Engineer: The target is a PqqD family protein from Candidatus Competibacteraceae, possibly a single domain of it: MPANSLSFRLCADVRYRQIADEGIVLRQQAGEVLVLNEVGARVVALLDEGLAPPGIVARLAAEFDADPGRLAIDVAGFVAELRAAGVIEEEACS

The starting binder is this nanobody, numbered sequentially along the chain: QVQLQESGGGLVQAGDSLRLSCAASGRISSDYGMGWFRQAPGKEREFVAASDSKNFYADSVKGRFTISRNNAKNTVYLQMNSLKPEDTAVYYCVAWRVRDDDGSWPYIIPSYWGQGTQVTVSS

Predicted complex (target, then binder):
Amino acid sequence: MPANSLSFRLCADVRYRQIADEGIVLRQQAGEVLVLNEVGARVVALLDEGLAPPGIVARLAAEFDADPGRLAIDVAGFVAELRAAGVIEEEACS
Amino acid sequence: QVQLQESGGGLVQAGDSLRLSCAASGRISSDYGMGWFRQAPGKEREFVAASDSKNFYADSVKGRFTISRNNAKNTVYLQMNSLKPEDTAVYYCVAWRVRDDDGSWPYIIPSYWGQGTQVTVSS
């Protein structure tokens, strides 16, 4: 991997839809549906646009008037949770 | 914890109407988003309609399906008009708690799902 930050993408079997402020993630292989709060939906949207976690944190800090240091911790935890749930994966290239 | 039970499914002909109901065993208030998904055999589960701050519909059902709710009865409804064979599926009710109290942190909202009711539309 490059010495820079890791990037992620949505898994190929995942479909995403925003409903009001919430995000709906459908994992087609597992048949599982996850509901995300507004900030979680924004994280998924930014991941889908190709932003890495540091860029996501910067955007969220500005959009939601949040402390970037604490937000970095929470985003890292959320990304780990999405990865464990099979919603996102590390970029395929090594 | 909320438990959901769908009813009102059945076998009908193309052009007919059906009304699905979803009763909740726990308290459902205006701070819950509620909706319907469907899954046909061998197909992916797909969004149908949701009632949150507004009503939302998949493009394939706009103008034909109407979602409504009666919070006093802890029930959400799906009125399905002008049914087509492609509407054949198991219809699932879903509920999730809509909150704006956790500040600026991302998280997965707990969601609750019914067991589904079969709708079959013959040509």

Analyst: Every structure and binding outcome here is a computational prediction, with no experimental measurement behind it.

Engineer: The first trial is I108H, in the binder's CDR3. Could it give a tighter hold on the target?

Analyst: No, the predicted hold is far looser. The binder's Ile108 rests against the target's Leu34, on a strand, and Glu81, on a helix. With histidine, no reliable bound arrangement emerges, so there are no new contacts to compare. A flat, polar ring may be a poor substitute for a branched hydrocarbon here. The starting design remains the baseline, the design each edit has to beat.

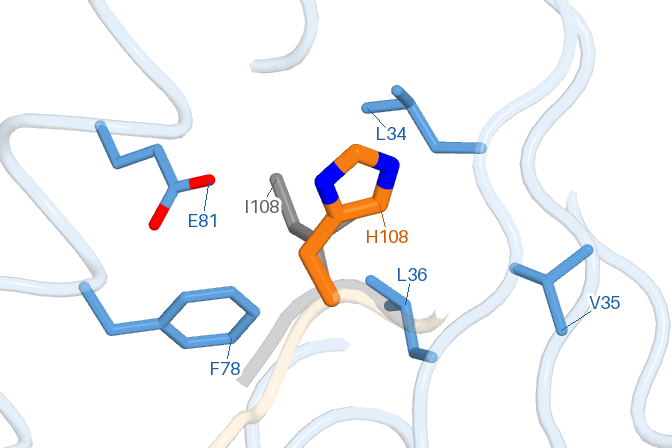
I108H beside the target's Leu34, Phe78 and Glu81, with the old side chain in gray, the new one in orange and target residues in blue. Throughout, dashed lines are the polar contacts of just the one model drawn; a bond that most other predictions lack is treated as absent in the text.

Engineer: Next door is Y107R. Is that variant worse at binding than the baseline?

Analyst: No, it is predicted to be better, and it becomes the baseline. The binder's Tyr107 lies against the target's loop residue Asn37 and hydrogen bonds to it through backbone atoms. Arg107 keeps all of that, so the contacts don't explain the gain. A positive charge might suit a surface with acidic residues, but no salt bridge appears.

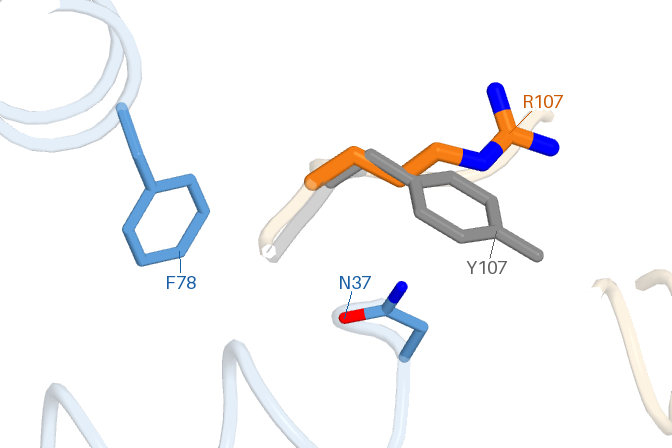
Y107R with the target's Asn37 and Phe78.

Engineer: With Arg107 in place, would I108H be a gain or a loss for binding?

Analyst: A large predicted loss, so Ile108 stays. In this baseline the isoleucine touches the target's Glu81 and Leu82, and histidine again leaves the binder without a dependable placement. The same result in two backgrounds suggests that the site prefers an aliphatic side chain.

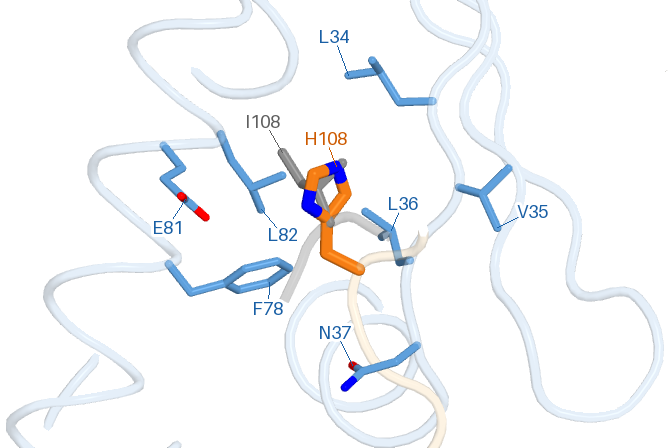
I108H, with the variant laid onto the earlier design's pose, near the target's Leu34, Phe78, Glu81 and Leu82.

Engineer: Compare the baseline with a variant carrying K54G in CDR2 and W105K in CDR3. Which binds more tightly?

Analyst: The variant does in the predictions, and both edits carry forward. Binder position 54 has no lasting contact with the target as lysine or glycine. Trp105 leans on the target's Leu71, whereas Lys105 lies against Asp74 and makes a backbone hydrogen bond with Asn37. Lysine beside an aspartate is plausible chemistry, but the edits arrive together, so neither can take the credit alone.

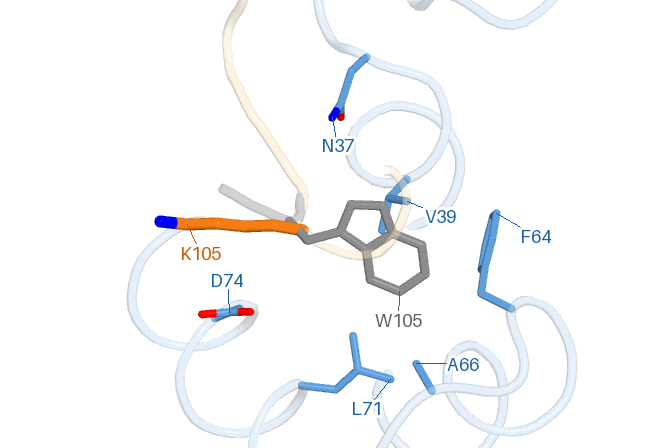
W105K among the target's Asn37, Val39, Leu71 and Asp74.

Engineer: Does S111F, toward the end of CDR3, represent an improvement in binding?

Analyst: No, a predicted regression, and the baseline keeps serine. The binder's Ser111 touches the target's Val35, and phenylalanine reaches both Val35 and Val33. An added hydrophobic contact would normally look attractive, so the contacts alone don't account for this. Perhaps the ring is too bulky to sit comfortably against that strand.

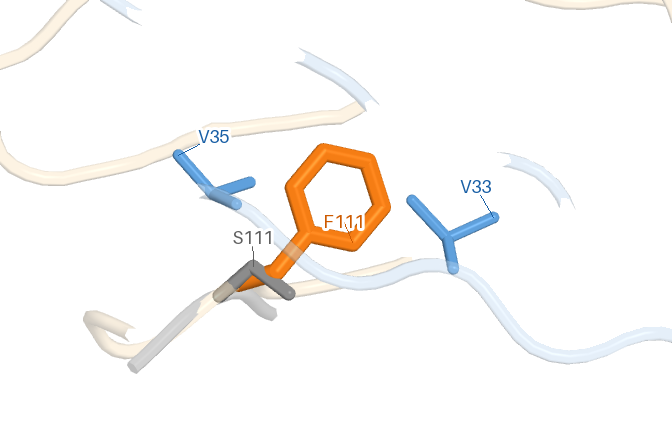
S111F next to the target's Val33 and Val35.

Engineer: Relative to the baseline, would Y57Q in CDR2 together with W96H in CDR3 be expected to raise or lower binding?

Analyst: Lower it, most likely by a lot, so neither is kept. The binder's Tyr57 only grazes the target's Arg17, and glutamine makes no steady contact. His96 retains the tryptophan's contacts with the target's Glu22 and Val35 and adds a hydrogen bond to Glu22. Elsewhere, though, the binder's Ala50 and Asp52 lose touch with the target's Ile19 and Ala20. That lost packing may outweigh the new bond, although I can't tell which edit is responsible.

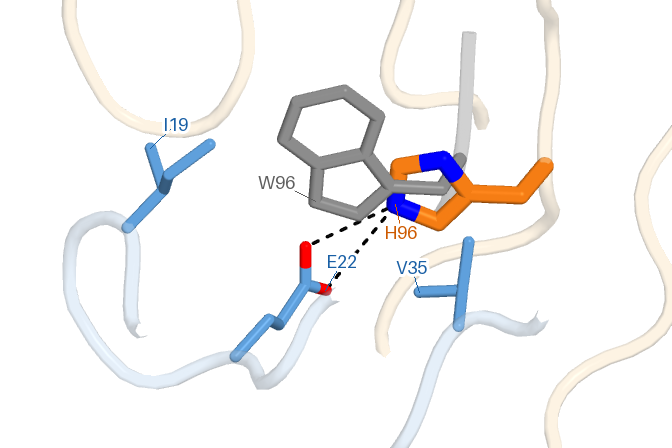
W96H with the target's Ile19, Glu22 and Val35.

Engineer: Could D101S, in CDR3, give the binder a tighter hold?

Analyst: No, the modelled hold stays similar, and the baseline stands. Neither aspartate nor serine at binder position 101 engages the target consistently, which may be why removing the charge matters so little.

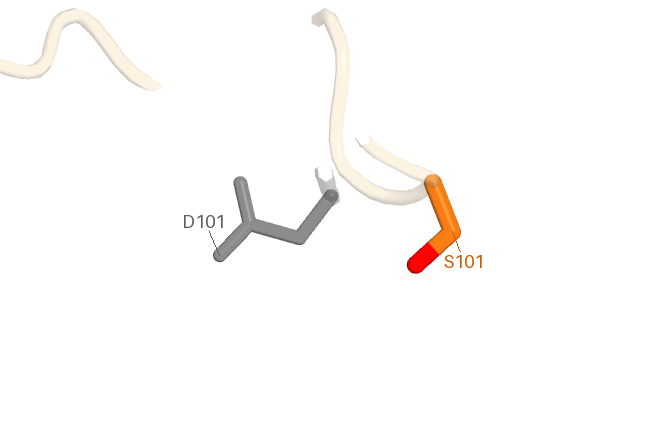
D101S, with no target residue close enough to be drawn.

Engineer: Is the P106Y variant, also in CDR3, worse at binding than the baseline?

Analyst: Yes, it is predicted to be far worse, and proline stays. The binder's Pro106 nestles among the target's helical residues Val39, Val43, Asp74 and Phe78. With tyrosine, the complex has no trustworthy pose. Proline is compact and nonpolar and restricts the backbone, so tyrosine may both overfill this hollow and loosen the loop.

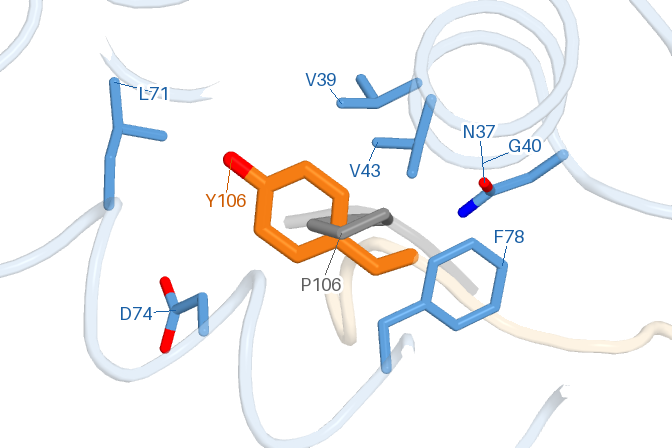
P106Y amid the target's Val39, Val43, Asp74 and Phe78.

Engineer: Would D102E, in the same loop, be a gain or a loss?

Analyst: Neither one, according to the predictions, so it isn't adopted. The binder's Asp102 has no regular partner on the target. Glutamate carries the same charge on a longer side chain and finds none either.

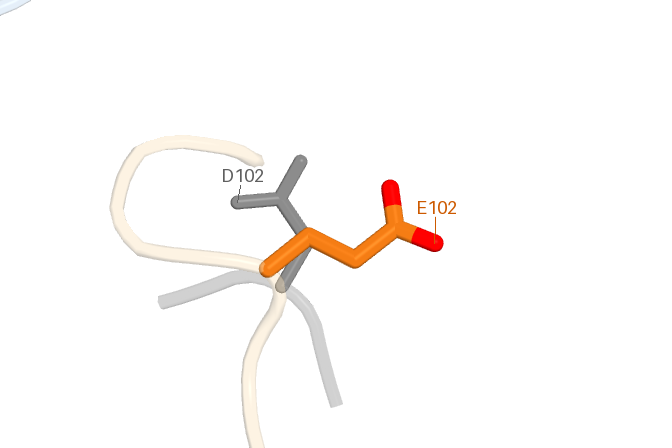
D102E, with no target residue near enough to show.

Engineer: Compare S104P, further along CDR3, with the baseline. Which binds more tightly?

Analyst: Neither; they look equivalent in the predictions, and Ser104 remains. The serine brushes the target's Val39, Ala66 and Leu71, while proline settles against Phe64 and Ala66. A nonpolar ring suits those neighbours, but the firmer contact brings no evident benefit.

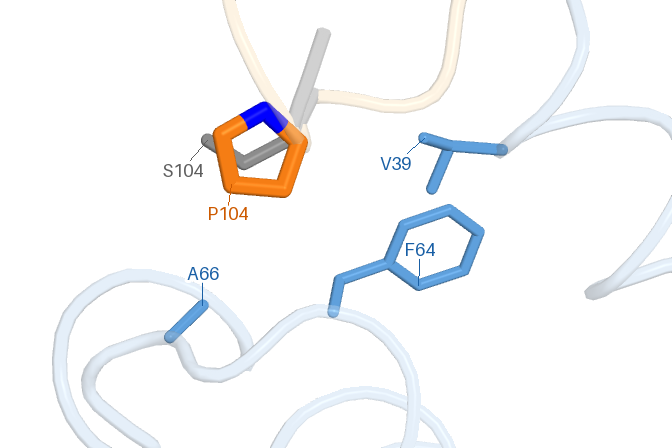
S104P near the target's Val39, Phe64 and Ala66.

Engineer: Does D102L represent an improvement in binding?

Analyst: No, predicted binding is neither better nor worse, and the baseline is unchanged. Leucine, like aspartate, stays clear of the target, although the binder's Trp96 picks up a contact with the target's Ile24. With acidic and hydrophobic side chains faring alike, position 102 seems to contribute little.

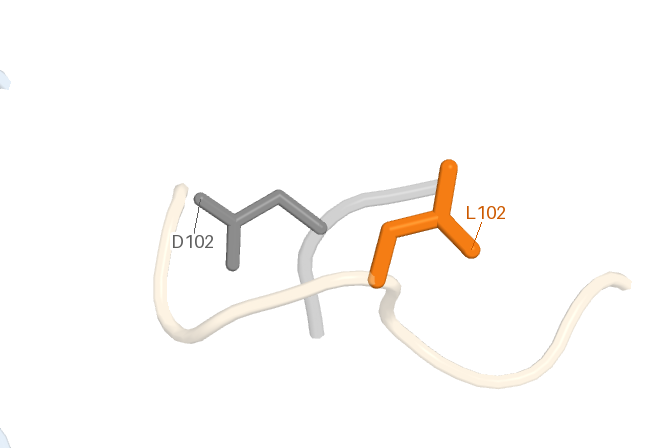
D102L, with no target residue within drawing range.

Engineer: Would S53W and F56I, both in CDR2, be expected to raise or lower binding?

Analyst: Lower it, most likely, so both are dropped. The binder's Ser53 skims the target's Ala20, and tryptophan makes no steady contact despite its size. Ile56 touches the target's Ile19 and Ala20 just as Phe56 does. The aromatic ring may cover that nonpolar patch better, or tryptophan may disturb the loop; this pair can't separate the two.

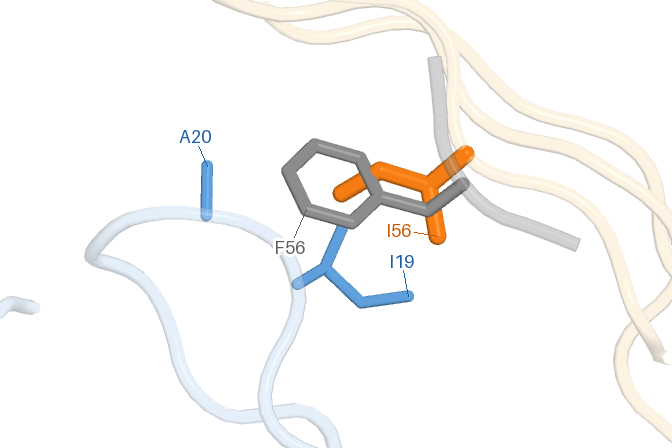
F56I against the target's Ile19 and Ala20.

Engineer: Could P106L with I109F, both in CDR3, give a tighter hold?

Analyst: No, the computed hold is far looser, and neither edit survives. In the baseline, Pro106 occupies its hollow between the target's helices. The binder's Ile109 pairs backbone to backbone with the target's Val35 and lies along Val35, Leu36 and Asn37. The variant yields no credible bound pose. Both replacements are hydrophobic but larger, which hints that shape matters, though either could cause the loss.

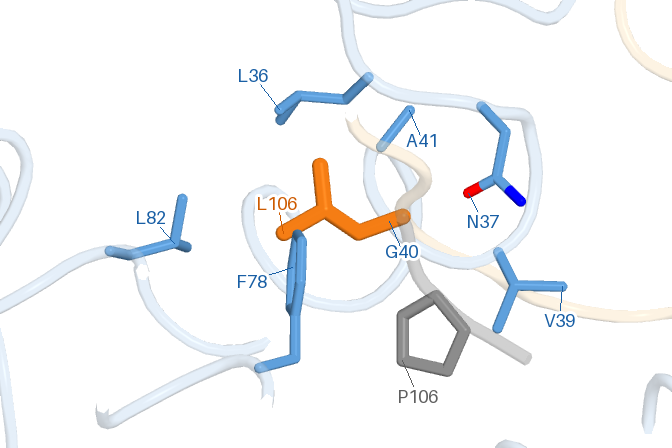
P106L, with the variant laid onto the earlier design's pose, near the target's Asn37, Val39, Gly40 and Phe78.

Engineer: Is the P106D variant worse at binding than the baseline?

Analyst: Yes, far worse by prediction, so proline stays. The binder shifts, and Asp106 trades the contacts with the target's Val39, Val43, Asp74 and Phe78 for a backbone hydrogen bond with Asn37. The binder's Lys105 and Arg107 each lose a hydrogen bond to Asn37, and Lys105 also leaves Asp74, while Trp96 gains contact with the target's Ile19. A carboxylate probably fits badly in a largely nonpolar hollow with an aspartate already beside it.

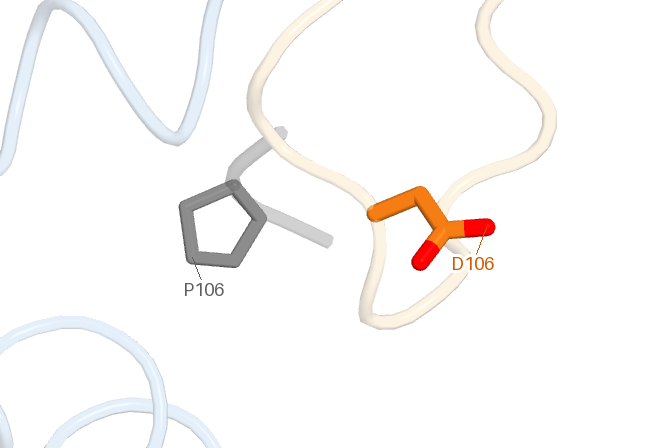
P106D, with the old binder laid onto the new pose and no target residue close enough to be drawn.

Engineer: Would G33A, in CDR1, be a gain or a loss for binding?

Analyst: A predicted gain, and it joins the baseline. Binder position 33 makes no steady target contact as glycine or alanine. The changes appear elsewhere: the binder's framework residue Arg45 now rests on the target's Leu26, and Trp96 on Ile24. The added methyl group may steady the binder or nudge its neighbours. The Trp96 contact also appears with D102L without a benefit, so it is unlikely to be the whole explanation.

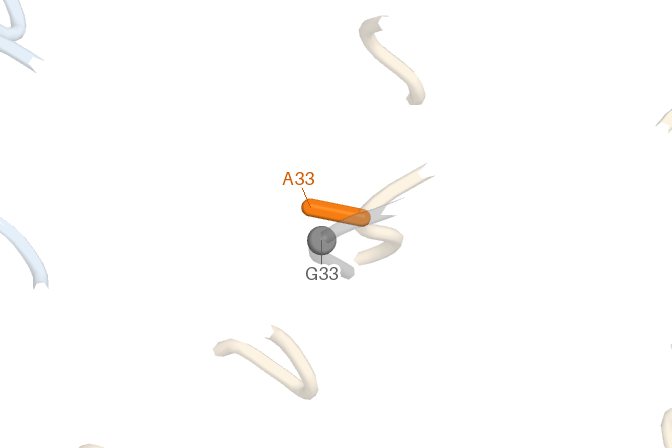
G33A, with no target residue close enough to appear.

Engineer: Compare a variant carrying Y57M and P106L with the baseline. Which binds more tightly?

Analyst: The baseline does, by a wide predicted margin, and it is retained. Met57 loses the tyrosine's faint contact with the target's Arg17. Leu106 touches the same target residues as proline: Val39, Val43, Asp74, Val75 and Phe78. However, the binder's Lys105 loses contact with the target's Asp74, and Ile108 with Leu82. Leucine may fill the site while displacing the surrounding loop, but a contribution from Y57M can't be excluded.

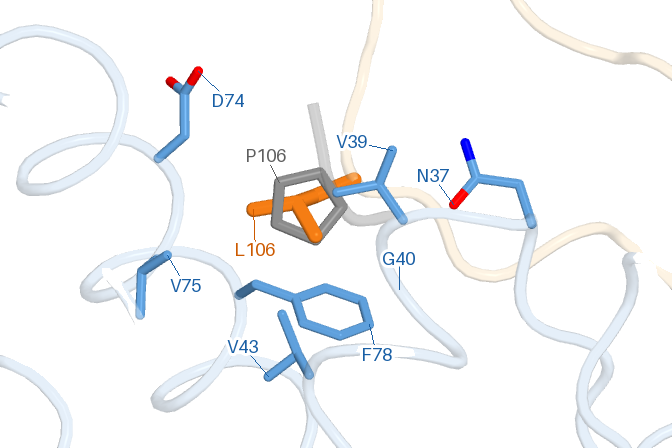
P106L among the target's Val39, Val43, Asp74, Val75 and Phe78.

Engineer: Which design is best overall?

Analyst: The one carrying G33A, K54G, W105K and Y107R. It is predicted to bind far better than the starting design, with a confidently modelled interface.

Its sequence is: QVQLQESGGGLVQAGDSLRLSCAASGRISSDYAMGWFRQAPGKEREFVAASDSGNFYADSVKGRFTISRNNAKNTVYLQMNSLKPEDTAVYYCVAWRVRDDDGSKPRIIPSYWGQGTQVTVSS

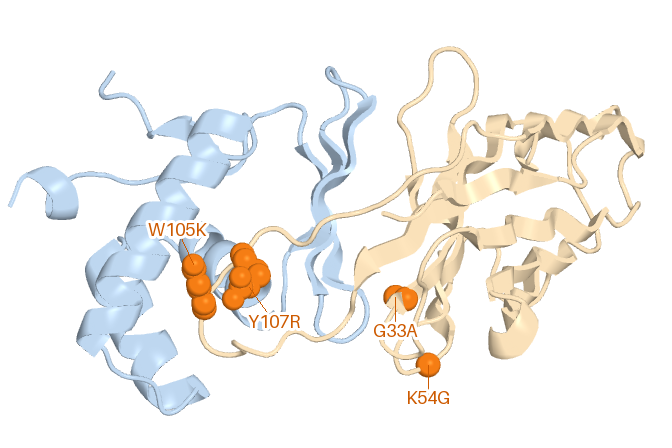
The whole final complex, with the target pale blue, the binder pale orange and the side chains that differ from the start as orange spheres.

Engineer: What does this target want from a binder?

Analyst: The predictions favor a CDR3 that follows the target's strand through Val35 to Asn37 and tucks against its helices. That means compact proline at binder position 106 and isoleucine at 108, against the target's Leu34, Glu81 and Leu82. Arg107 and Ile109 supply backbone hydrogen bonds to the target's Asn37 and Val35. Arginine is preferred to tyrosine at 107, and lysine at 105 sits well by the target's Asp74, though its support comes only alongside Gly54.

The binder's aromatic Phe37, Phe47, Phe56, Trp96 and Trp113 cover the target's nonpolar strand residues, and its Glu44 forms a salt bridge with the target's Arg15. Of these, only 56 and 96 are varied, each with another edit. Away from direct contact, alanine is favored over glycine at 33, while the edits at 101, 102 and 104 make little difference.

The predictions argue against histidine at 108, phenylalanine at 111 and replacing Pro106, since every variant lacking that proline fares far worse. An extra contact or hydrogen bond is no guarantee of a predicted gain, especially when existing packing is lost with it.